Side-chain recognition between a nanobody and a CdiI immunity protein domain

The target, a CdiI immunity protein domain-containing protein: MSQVQRREAVYDLIQLRCPLQEALARLSTFEWPSQEELATAFARDIGHALDEFWAGKISADDLCVWAEELQGREDIALNPEDRDFLADALFQLSTPEICGPADEVALALRVRLT

The starting nanobody: QVQLQESGGGLVQPGGSLRLSCAASGFISRRFALSWVRQAPGEGREWVSSIVVKYDKTYYADSVKGRFTIARDNVKNTLYLLMDSLKSDDTAVYYCARRDFREITESWGQGTQVTVSS

Computed backbone of the complex, before any changes:
């Protein structure tokens, strides 16, 4: 079912369940825009992405693209209890030309997560 | 295909106010961030303000915080920059930009001149 496949691909992206480019390639096959929010991002998803970055599993450019996708996709909602943090984190991670290098932003965001 | 057209610039005295407008063709979704960026003569481009459409969250450079307000009108597909308490340092060409987070692209307008001079 294409809606089930879409939801799984959206969670692959949010939670980095597979390589970023693989998740994006799957998502590119679905029609835009979505009529529904299919998935929810949580503060812990930011934390996981930062852990992947610090571990060297994703690059600074990957982290930026990841944040851009979560911020821009209509089928992703932000957990209401963390909305301000999530919105700010995604903006900062997606705009290094404004907010500084990924490692500095990631450190500041990690502090806010604790 | 998106085209951005800025307007509302002009000559104003220090302490004065202006409202810049950016008309956009083809606003189609919440996936965009909209920004104002300025460039003074002989300088690089300086980010001024952004709005993330999906969350209606606004962000400002420290140099303009408290004086400038970014706003949008979805019905008219128009972005605004309300500038109060203008200073000579605000003299620049102001550009409107739209970032498409899905396709990782930016589109830019032609710019509008703001001159703050006594």
């Amino acid at each position: 079912m294409s809606q089930v496949q879409r939801r799984e691909a959206v969670y692959d992206l949010i939670q980095l369940r597979c390589p970023l480019q693989e998740a994006l390639a799957r998502l590119s096959t679905f029609e835009w825009p979505s009529q529904e929010e299919l998935a929810t991002a949580f503060a812990r998803d930011i934390g996981h992405a930062l852990d992947e970055f610090w571990a060297g599993k994703i690059s600074a450019d990957d982290l930026c693209v990841w944040a851009e996708e979560l911020q821009g996709r209509e089928d992703i909602a932000l957990n209401p209890e963390d909305r301000d943090f999530l919105a700010d984190a995604l903006f900062q991670l997606s705009t290094p030309e404004i907010c500084g290098p990924a490692d500095e932003v990631a450190l500041a965001l990690r502090v806010r997560l604790t | 295909q998106v085209q951005l057209q800025e307007s509302g610039g002009g000559l104003v005295q220090p302490g004065g106010s202006l409202r810049l407008s950016c008309a956009a063709s083809g606003f189609i979704s919440r996936r965009f961030a909209l920004s104002w960026v300025r460039q003074a003569p002989g300088e690089g481009r300086e980010w001024v303000s952004s709005i993330v459409v999906k969350y209606d969250k606004t962000y400002y450079a420290d140099s303009v915080k408290g004086r400038f307000t970014i706003a949008r009108d979805n019905v008219k597909n128009t972005l605004y920059l309300l500038m109060d308490s203008l200073k000579s340092d605000d003299t620049a060409v102001y550009y409107c930009a739209r970032r498409d987070f899905r396709e990782i692209t930016e589109s830019w307008g032609q710019g509008t001149q703001v001159t703050v001079s006594s």

The site was mostly helical. An acidic patch of the target (Glu68, Glu69, Glu97) adjoined a nonpolar one (Phe91, Ile98), flanked by Asp84 and Asp88. Target residues Leu70 to Ile76 offered exposed backbone, with Trp32 nearby. The nanobody engaged this surface mainly through CDR2 and CDR3. Numbering runs sequentially along each chain, with no antibody scheme. All structures and binding effects were computed, not measured, and may be mistaken.

The first step was I104R in CDR3, where the isoleucine only grazed target Glu68. The variant ranked far higher than the start and became the running best. Arg104 lay against target Val65 and Glu68 and formed a salt bridge with the latter. A long cationic side chain probably suited this acidic patch better than a short nonpolar one.

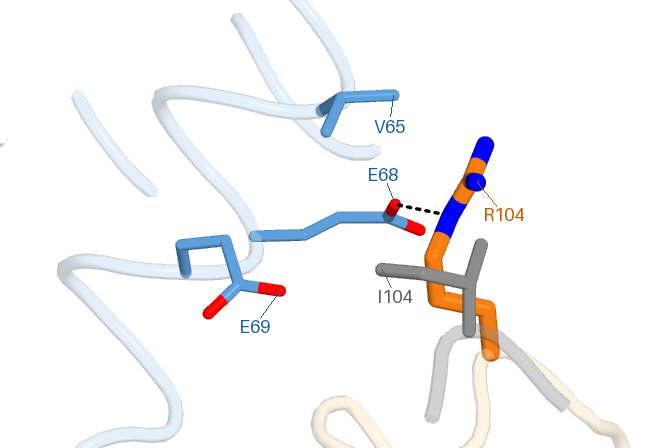
I104R beside target Val65, Glu68 and Glu69, with the old side chain gray, the new one orange and target residues blue. These views use one predicted model apiece and draw its polar contacts as dashes; only those that persist from model to model count as bonds in the text.

Y59L replaced a CDR2 tyrosine that rested on target Asp88 and Phe91 and hydrogen-bonded to Asp88 and the Ala87 backbone. The mutation was expected to reduce affinity greatly and was dropped. Leucine kept the packing but made neither hydrogen bond, and binder Lys57 lost its salt bridge to target Asp88. The hydroxyl may have anchored this polar cluster.

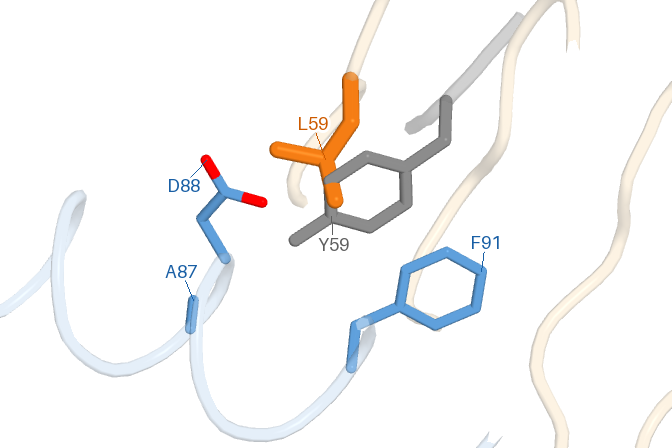
Y59L with target Ala87, Asp88 and Phe91.

In CDR3, R102I changed an arginine whose only partner was target Trp32. This design ranked higher, and the mutation was carried forward with I104R. Isoleucine retained that contact and also met target Glu69, Gly72 and Arg73. A compact branched side chain apparently fitted the spot more snugly.

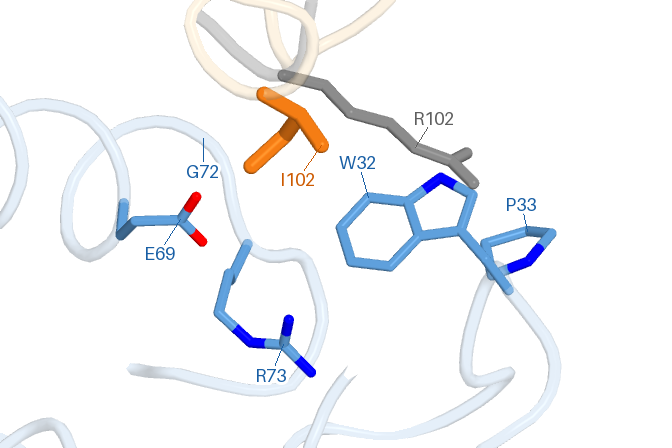
R102I among target Trp32, Glu69, Gly72 and Arg73.

Y59V returned to the tyrosine that lay on target Phe91 and hydrogen-bonded to Asp88. By the model, the result was far less likely to bind, so tyrosine stayed. Valine touched Phe91 alone, presumably lacking both the reach and the polar group to engage Asp88.

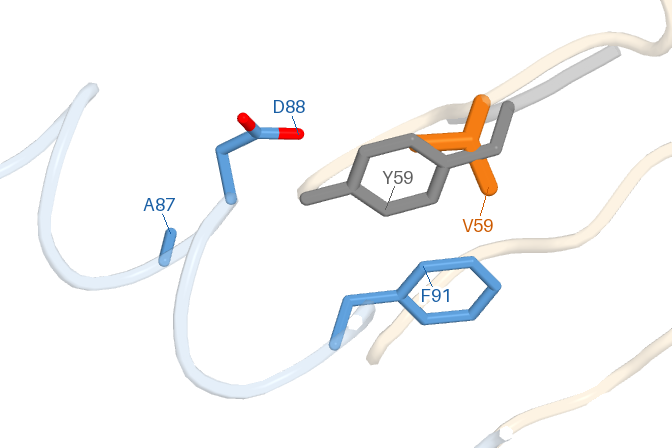
Y59V with target Ala87, Asp88 and Phe91.

Y55R altered a CDR2 tyrosine that contacted target Gln71, Leu78, Arg83 and Ala87, with hydrogen bonds to the Leu70 backbone and, through its own backbone, to Arg83. The ranking hardly moved, and the running best stood. Arginine kept the Leu70 bond and the packing against Leu78 and Ala87, and added a hydrogen bond to Gln71, which may have offset the loss of Arg83.

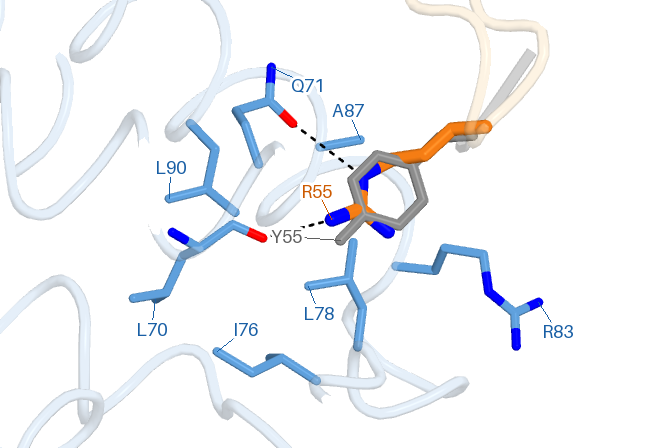
Y55R amid target Leu70, Gln71, Leu78, Arg83 and Ala87.

Next came V52Y, at a CDR2 valine resting on target Phe91. It ranked far lower and was discarded. Tyrosine touched both Gln71 and Phe91 of the target, but binder Ser50 lost contact with Phe91 and binder Arg99 lost its salt bridge to target Glu97. The large ring probably crowded the middle of the interface.

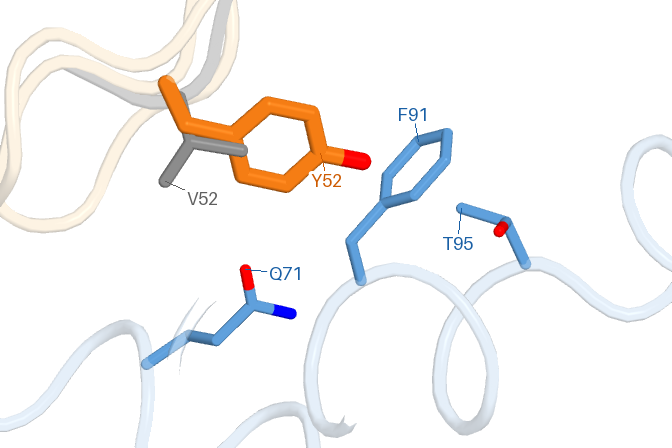
V52Y near target Gln71, Phe91 and Thr95.

I102H exchanged the isoleucine lying against target Trp32, Glu69, Gly72 and Arg73. It was expected to reduce affinity, and isoleucine was retained. Histidine, like the original arginine, reached only Trp32, suggesting that an aliphatic shape fitted here better than a flat polar group.

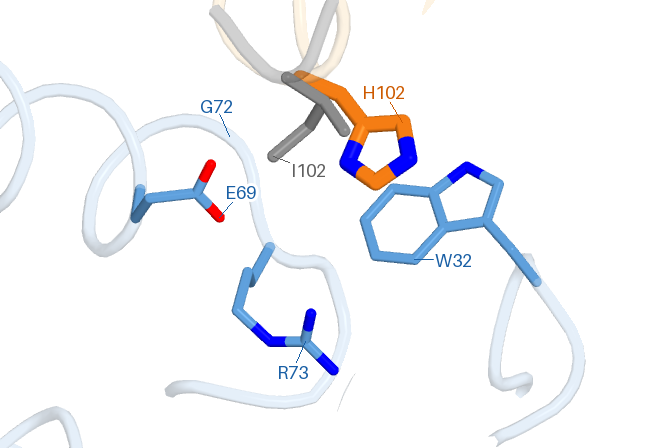
I102H among target Trp32, Glu69, Gly72 and Arg73.

F101H changed the neighboring CDR3 phenylalanine, which covered target Glu68, Gln71 and Gly72. The variant ranked lower and was set aside. Histidine lay against target Cys64 and Glu68 and hydrogen-bonded to the latter, while binder Arg99 lost its bonds to target Glu68 and Ser94. The new polar contacts seemingly came at the expense of better ones.

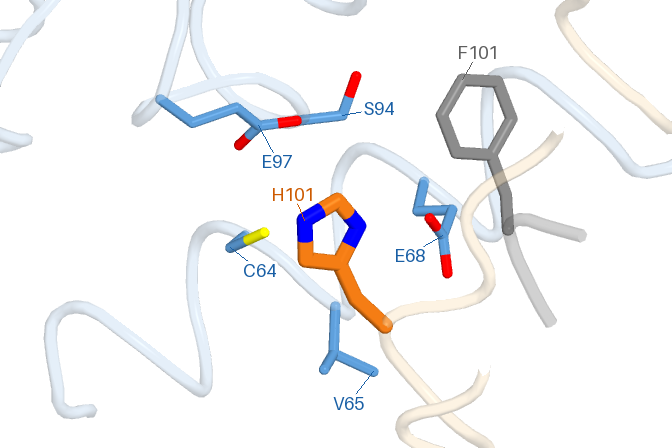
F101H, with the old binder laid onto the new pose, near target Cys64, Glu68, Ser94 and Glu97.

In CDR1, R31T replaced an arginine that leaned on target Gly72. The model made binding much less likely, so the mutation was not kept. Threonine merely brushed target Gln71 and Gly72, and binder Ile102 parted from target Glu69. These small changes hardly explained so large an effect; losing a positive charge near an acidic target may have contributed.

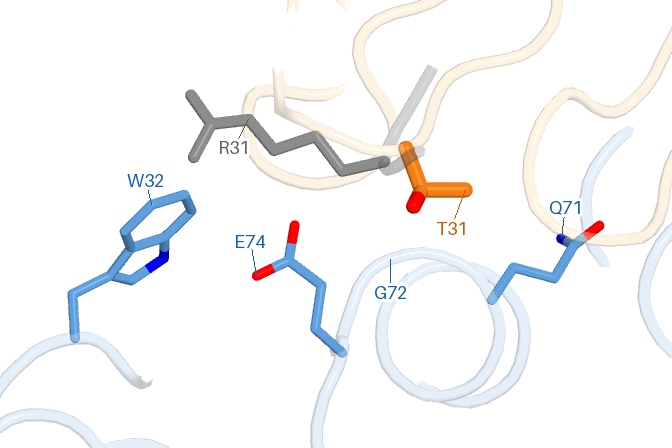
R31T with target Trp32, Gln71, Gly72 and Glu74.

V52S put serine in place of the valine on target Phe91. It ranked below the running best, which remained unchanged. Serine left Phe91 and scarcely reached target Gln71. Taken with the tyrosine result, this suggested a space suited to a modest nonpolar side chain.

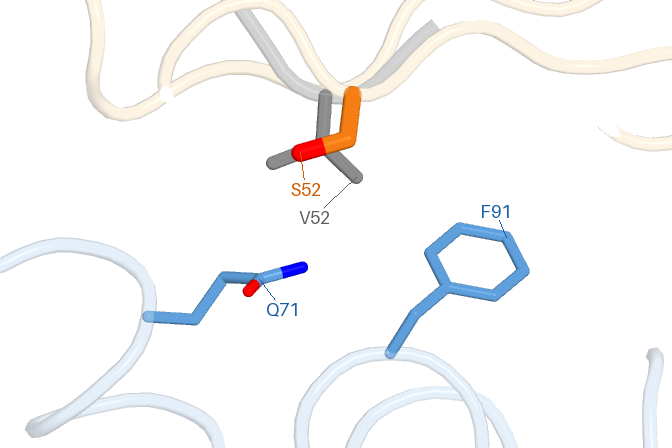
V52S beside target Gln71 and Phe91.

K54H substituted the CDR2 lysine that hydrogen-bonded to the target backbone at Arg73 and Ile76. Predicted affinity fell, and lysine stayed. Histidine traded both bonds for packing and a hydrogen bond with target Gln71, while binder Phe101 and Ile102 lost some contacts. The ring probably could not reach the carbonyls available to lysine's flexible amine.

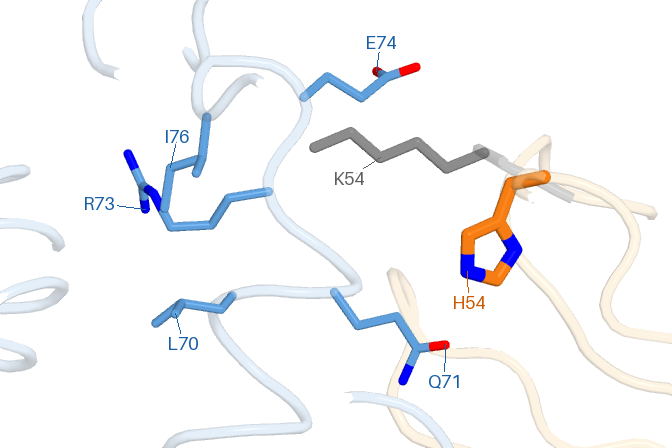
K54H near target Gln71, Arg73 and Ile76.

S50M changed a CDR2 serine that adjoined target Phe91. The two designs ranked about equally, and the mutation was not carried forward. Methionine touched target Phe91 and Thr95, but binder Val52 lost its contact with Phe91, so gain and loss may have cancelled.

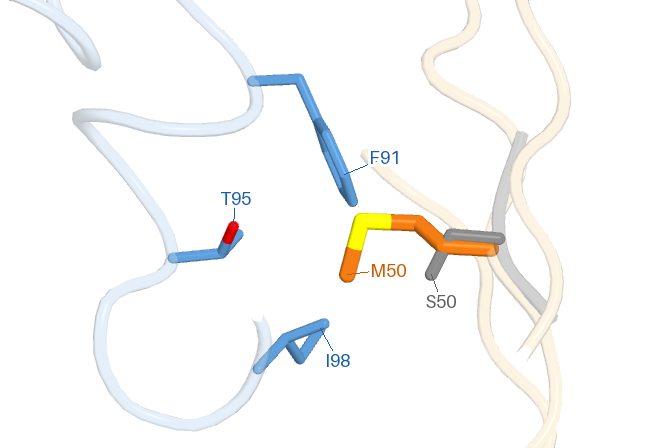
S50M with target Phe91, Thr95 and Ile98.

A33L replaced a CDR1 alanine that had no consistent contact with the target. It was expected to enhance affinity and joined I104R/R102I in the running best. Leucine reached target Phe91, although binder Val52 again gave up that contact. From this position, the larger side chain probably covered the aromatic ring more effectively.

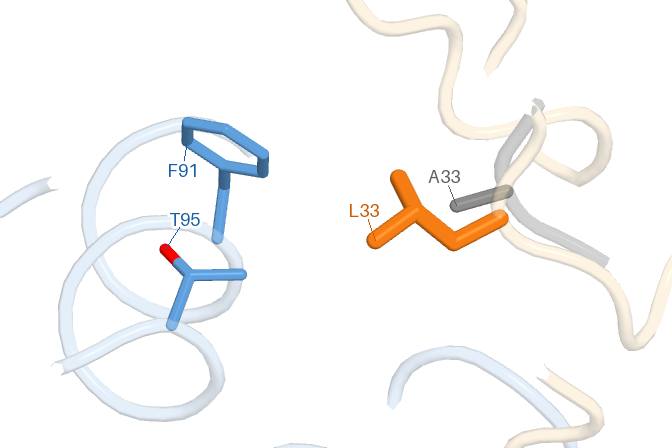
A33L beside target Phe91 and Thr95.

Y55I revisited the tyrosine spanning target Leu70, Gln71, Leu78, Arg83 and Ala87. By the model, the variant was about as likely to bind as the running best, and it was not adopted. Isoleucine lost the hydrogen bonds but still lay against Leu78, Arg83 and Ala87, implying that those bonds added little.

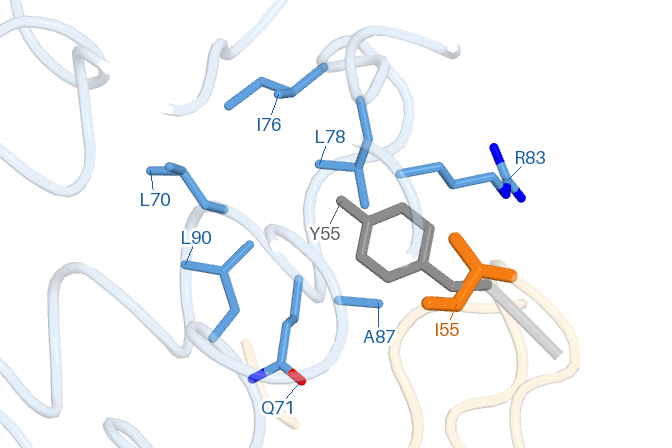
Y55I amid target Leu70, Gln71, Leu78, Arg83 and Ala87.

K54D reversed the charge of the lysine bonded to the backbone of target Arg73 and Ile76. This design ranked lower and was dropped. Aspartate only skimmed target Arg83. Binder Arg31 took over the backbone bonds, but binder Tyr55 and Arg99 lost bonds to target Leu70 and Glu68, respectively. A short carboxylate cannot donate hydrogen bonds to carbonyls, which likely contributed.

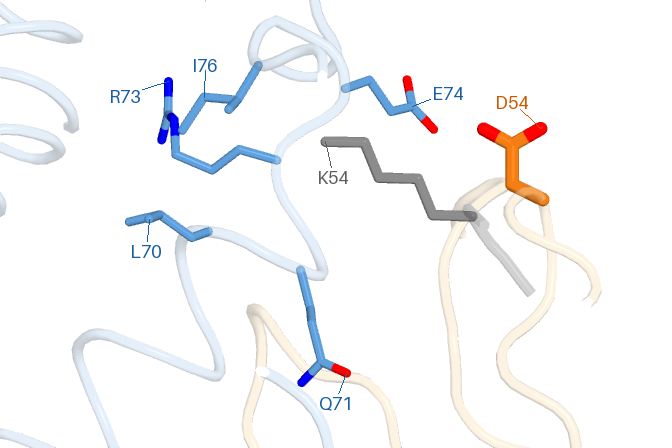
K54D near target Leu70, Arg73, Glu74 and Ile76.

With Y55Q, an amide replaced the ring that lay among target Gln71, Leu78, Arg83 and Ala87. Expected affinity was essentially unchanged, as was the running best. Glutamine kept only the contacts with Leu78 and Ala87, which appeared to be enough.

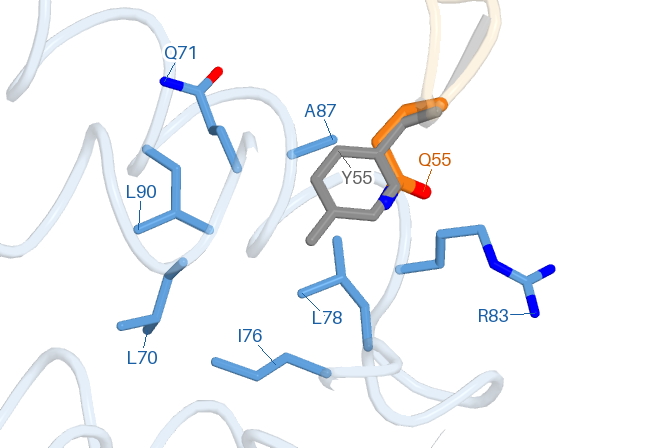
Y55Q with target Gln71, Leu78, Arg83 and Ala87.

K57Y exchanged a CDR2 lysine that formed salt bridges with target Asp84 and Asp88 and touched Ala87. It ranked roughly level, and lysine remained. Tyrosine lay along target Arg83, Asp84 and Ala87 and hydrogen-bonded to Asp84. This perhaps compensated for losing the salt bridges and the bond from binder Tyr59 to target Asp88.

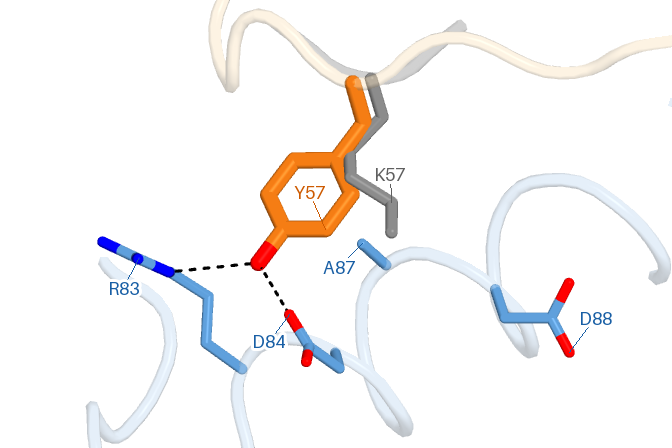
K57Y alongside target Arg83, Asp84, Ala87 and Asp88.

Y55M again changed the tyrosine bonded to target Leu70 and Arg83 and seated on Gln71, Leu78 and Ala87. Binding was about equally likely in the model, so the running best held. Methionine preserved those three packing contacts without hydrogen bonds, consistent with packing being this position's main role.

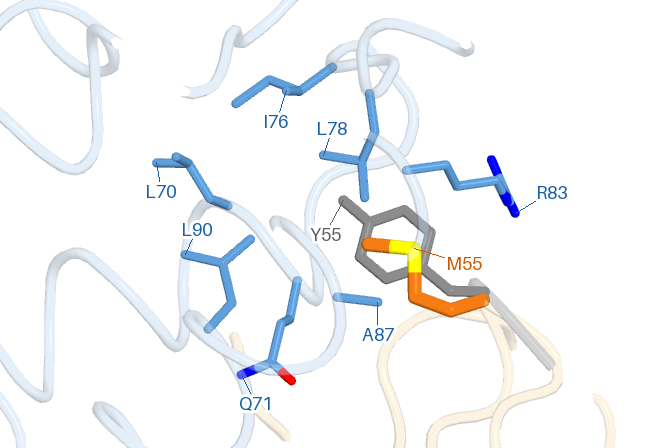
Y55M among target Leu70, Gln71, Leu78, Arg83 and Ala87.

R31K swapped the arginine on target Gly72 for lysine. The ranking stayed much the same, and arginine was kept. Lysine made the same contact. Set against threonine, it suggested that length, positive charge or both mattered here.

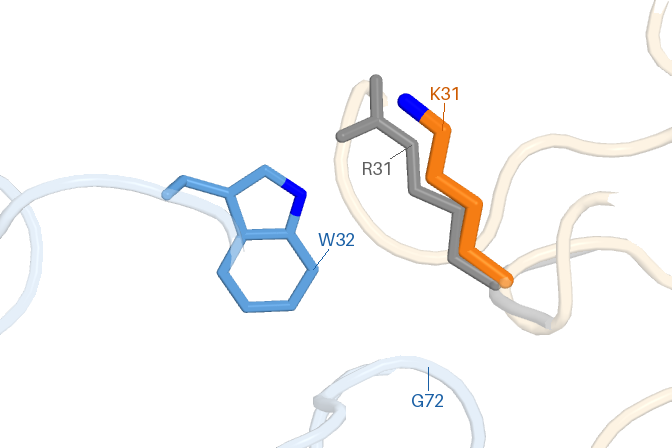
R31K beside target Trp32 and Gly72.

The best design overall, A33L/R102I/I104R, ranked far higher than the start, and its interface was predicted with confidence. Its sequence: QVQLQESGGGLVQPGGSLRLSCAASGFISRRFLLSWVRQAPGEGREWVSSIVVKYDKTYYADSVKGRFTIARDNVKNTLYLLMDSLKSDDTAVYYCARRDFIERTESWGQGTQVTVSS

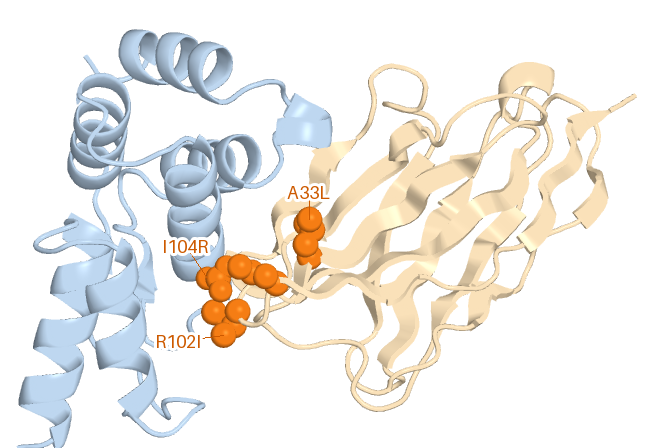
The whole final complex, with the target pale blue, the binder pale orange and the side chains of A33L/R102I/I104R as orange spheres.

Against this target, the predictions favored long cationic side chains at several binder positions: Arg104 facing the acidic patch, Lys54 reaching the exposed backbone, and arginine or lysine at 31. Binder Arg99 also bridged the acidic patch, though it was never varied. Nonpolar packing was favored from binder Leu33 on target Phe91, and from binder Phe101 and Ile102 around target Gly72, with a modest valine at 52. Binder Tyr59 appeared to need its reach and hydroxyl to engage both Phe91 and Asp88 of the target.

Binder position 55 accepted varied side chains, all of which touched target Leu78 and Ala87, while 50 tolerated methionine and 57 tyrosine. The predictions weighed most heavily against aliphatic residues at 59, a bulky ring at 52 and threonine at 31. They also disfavored serine at 52, aspartate at 54, and histidine at 54, 101 or 102.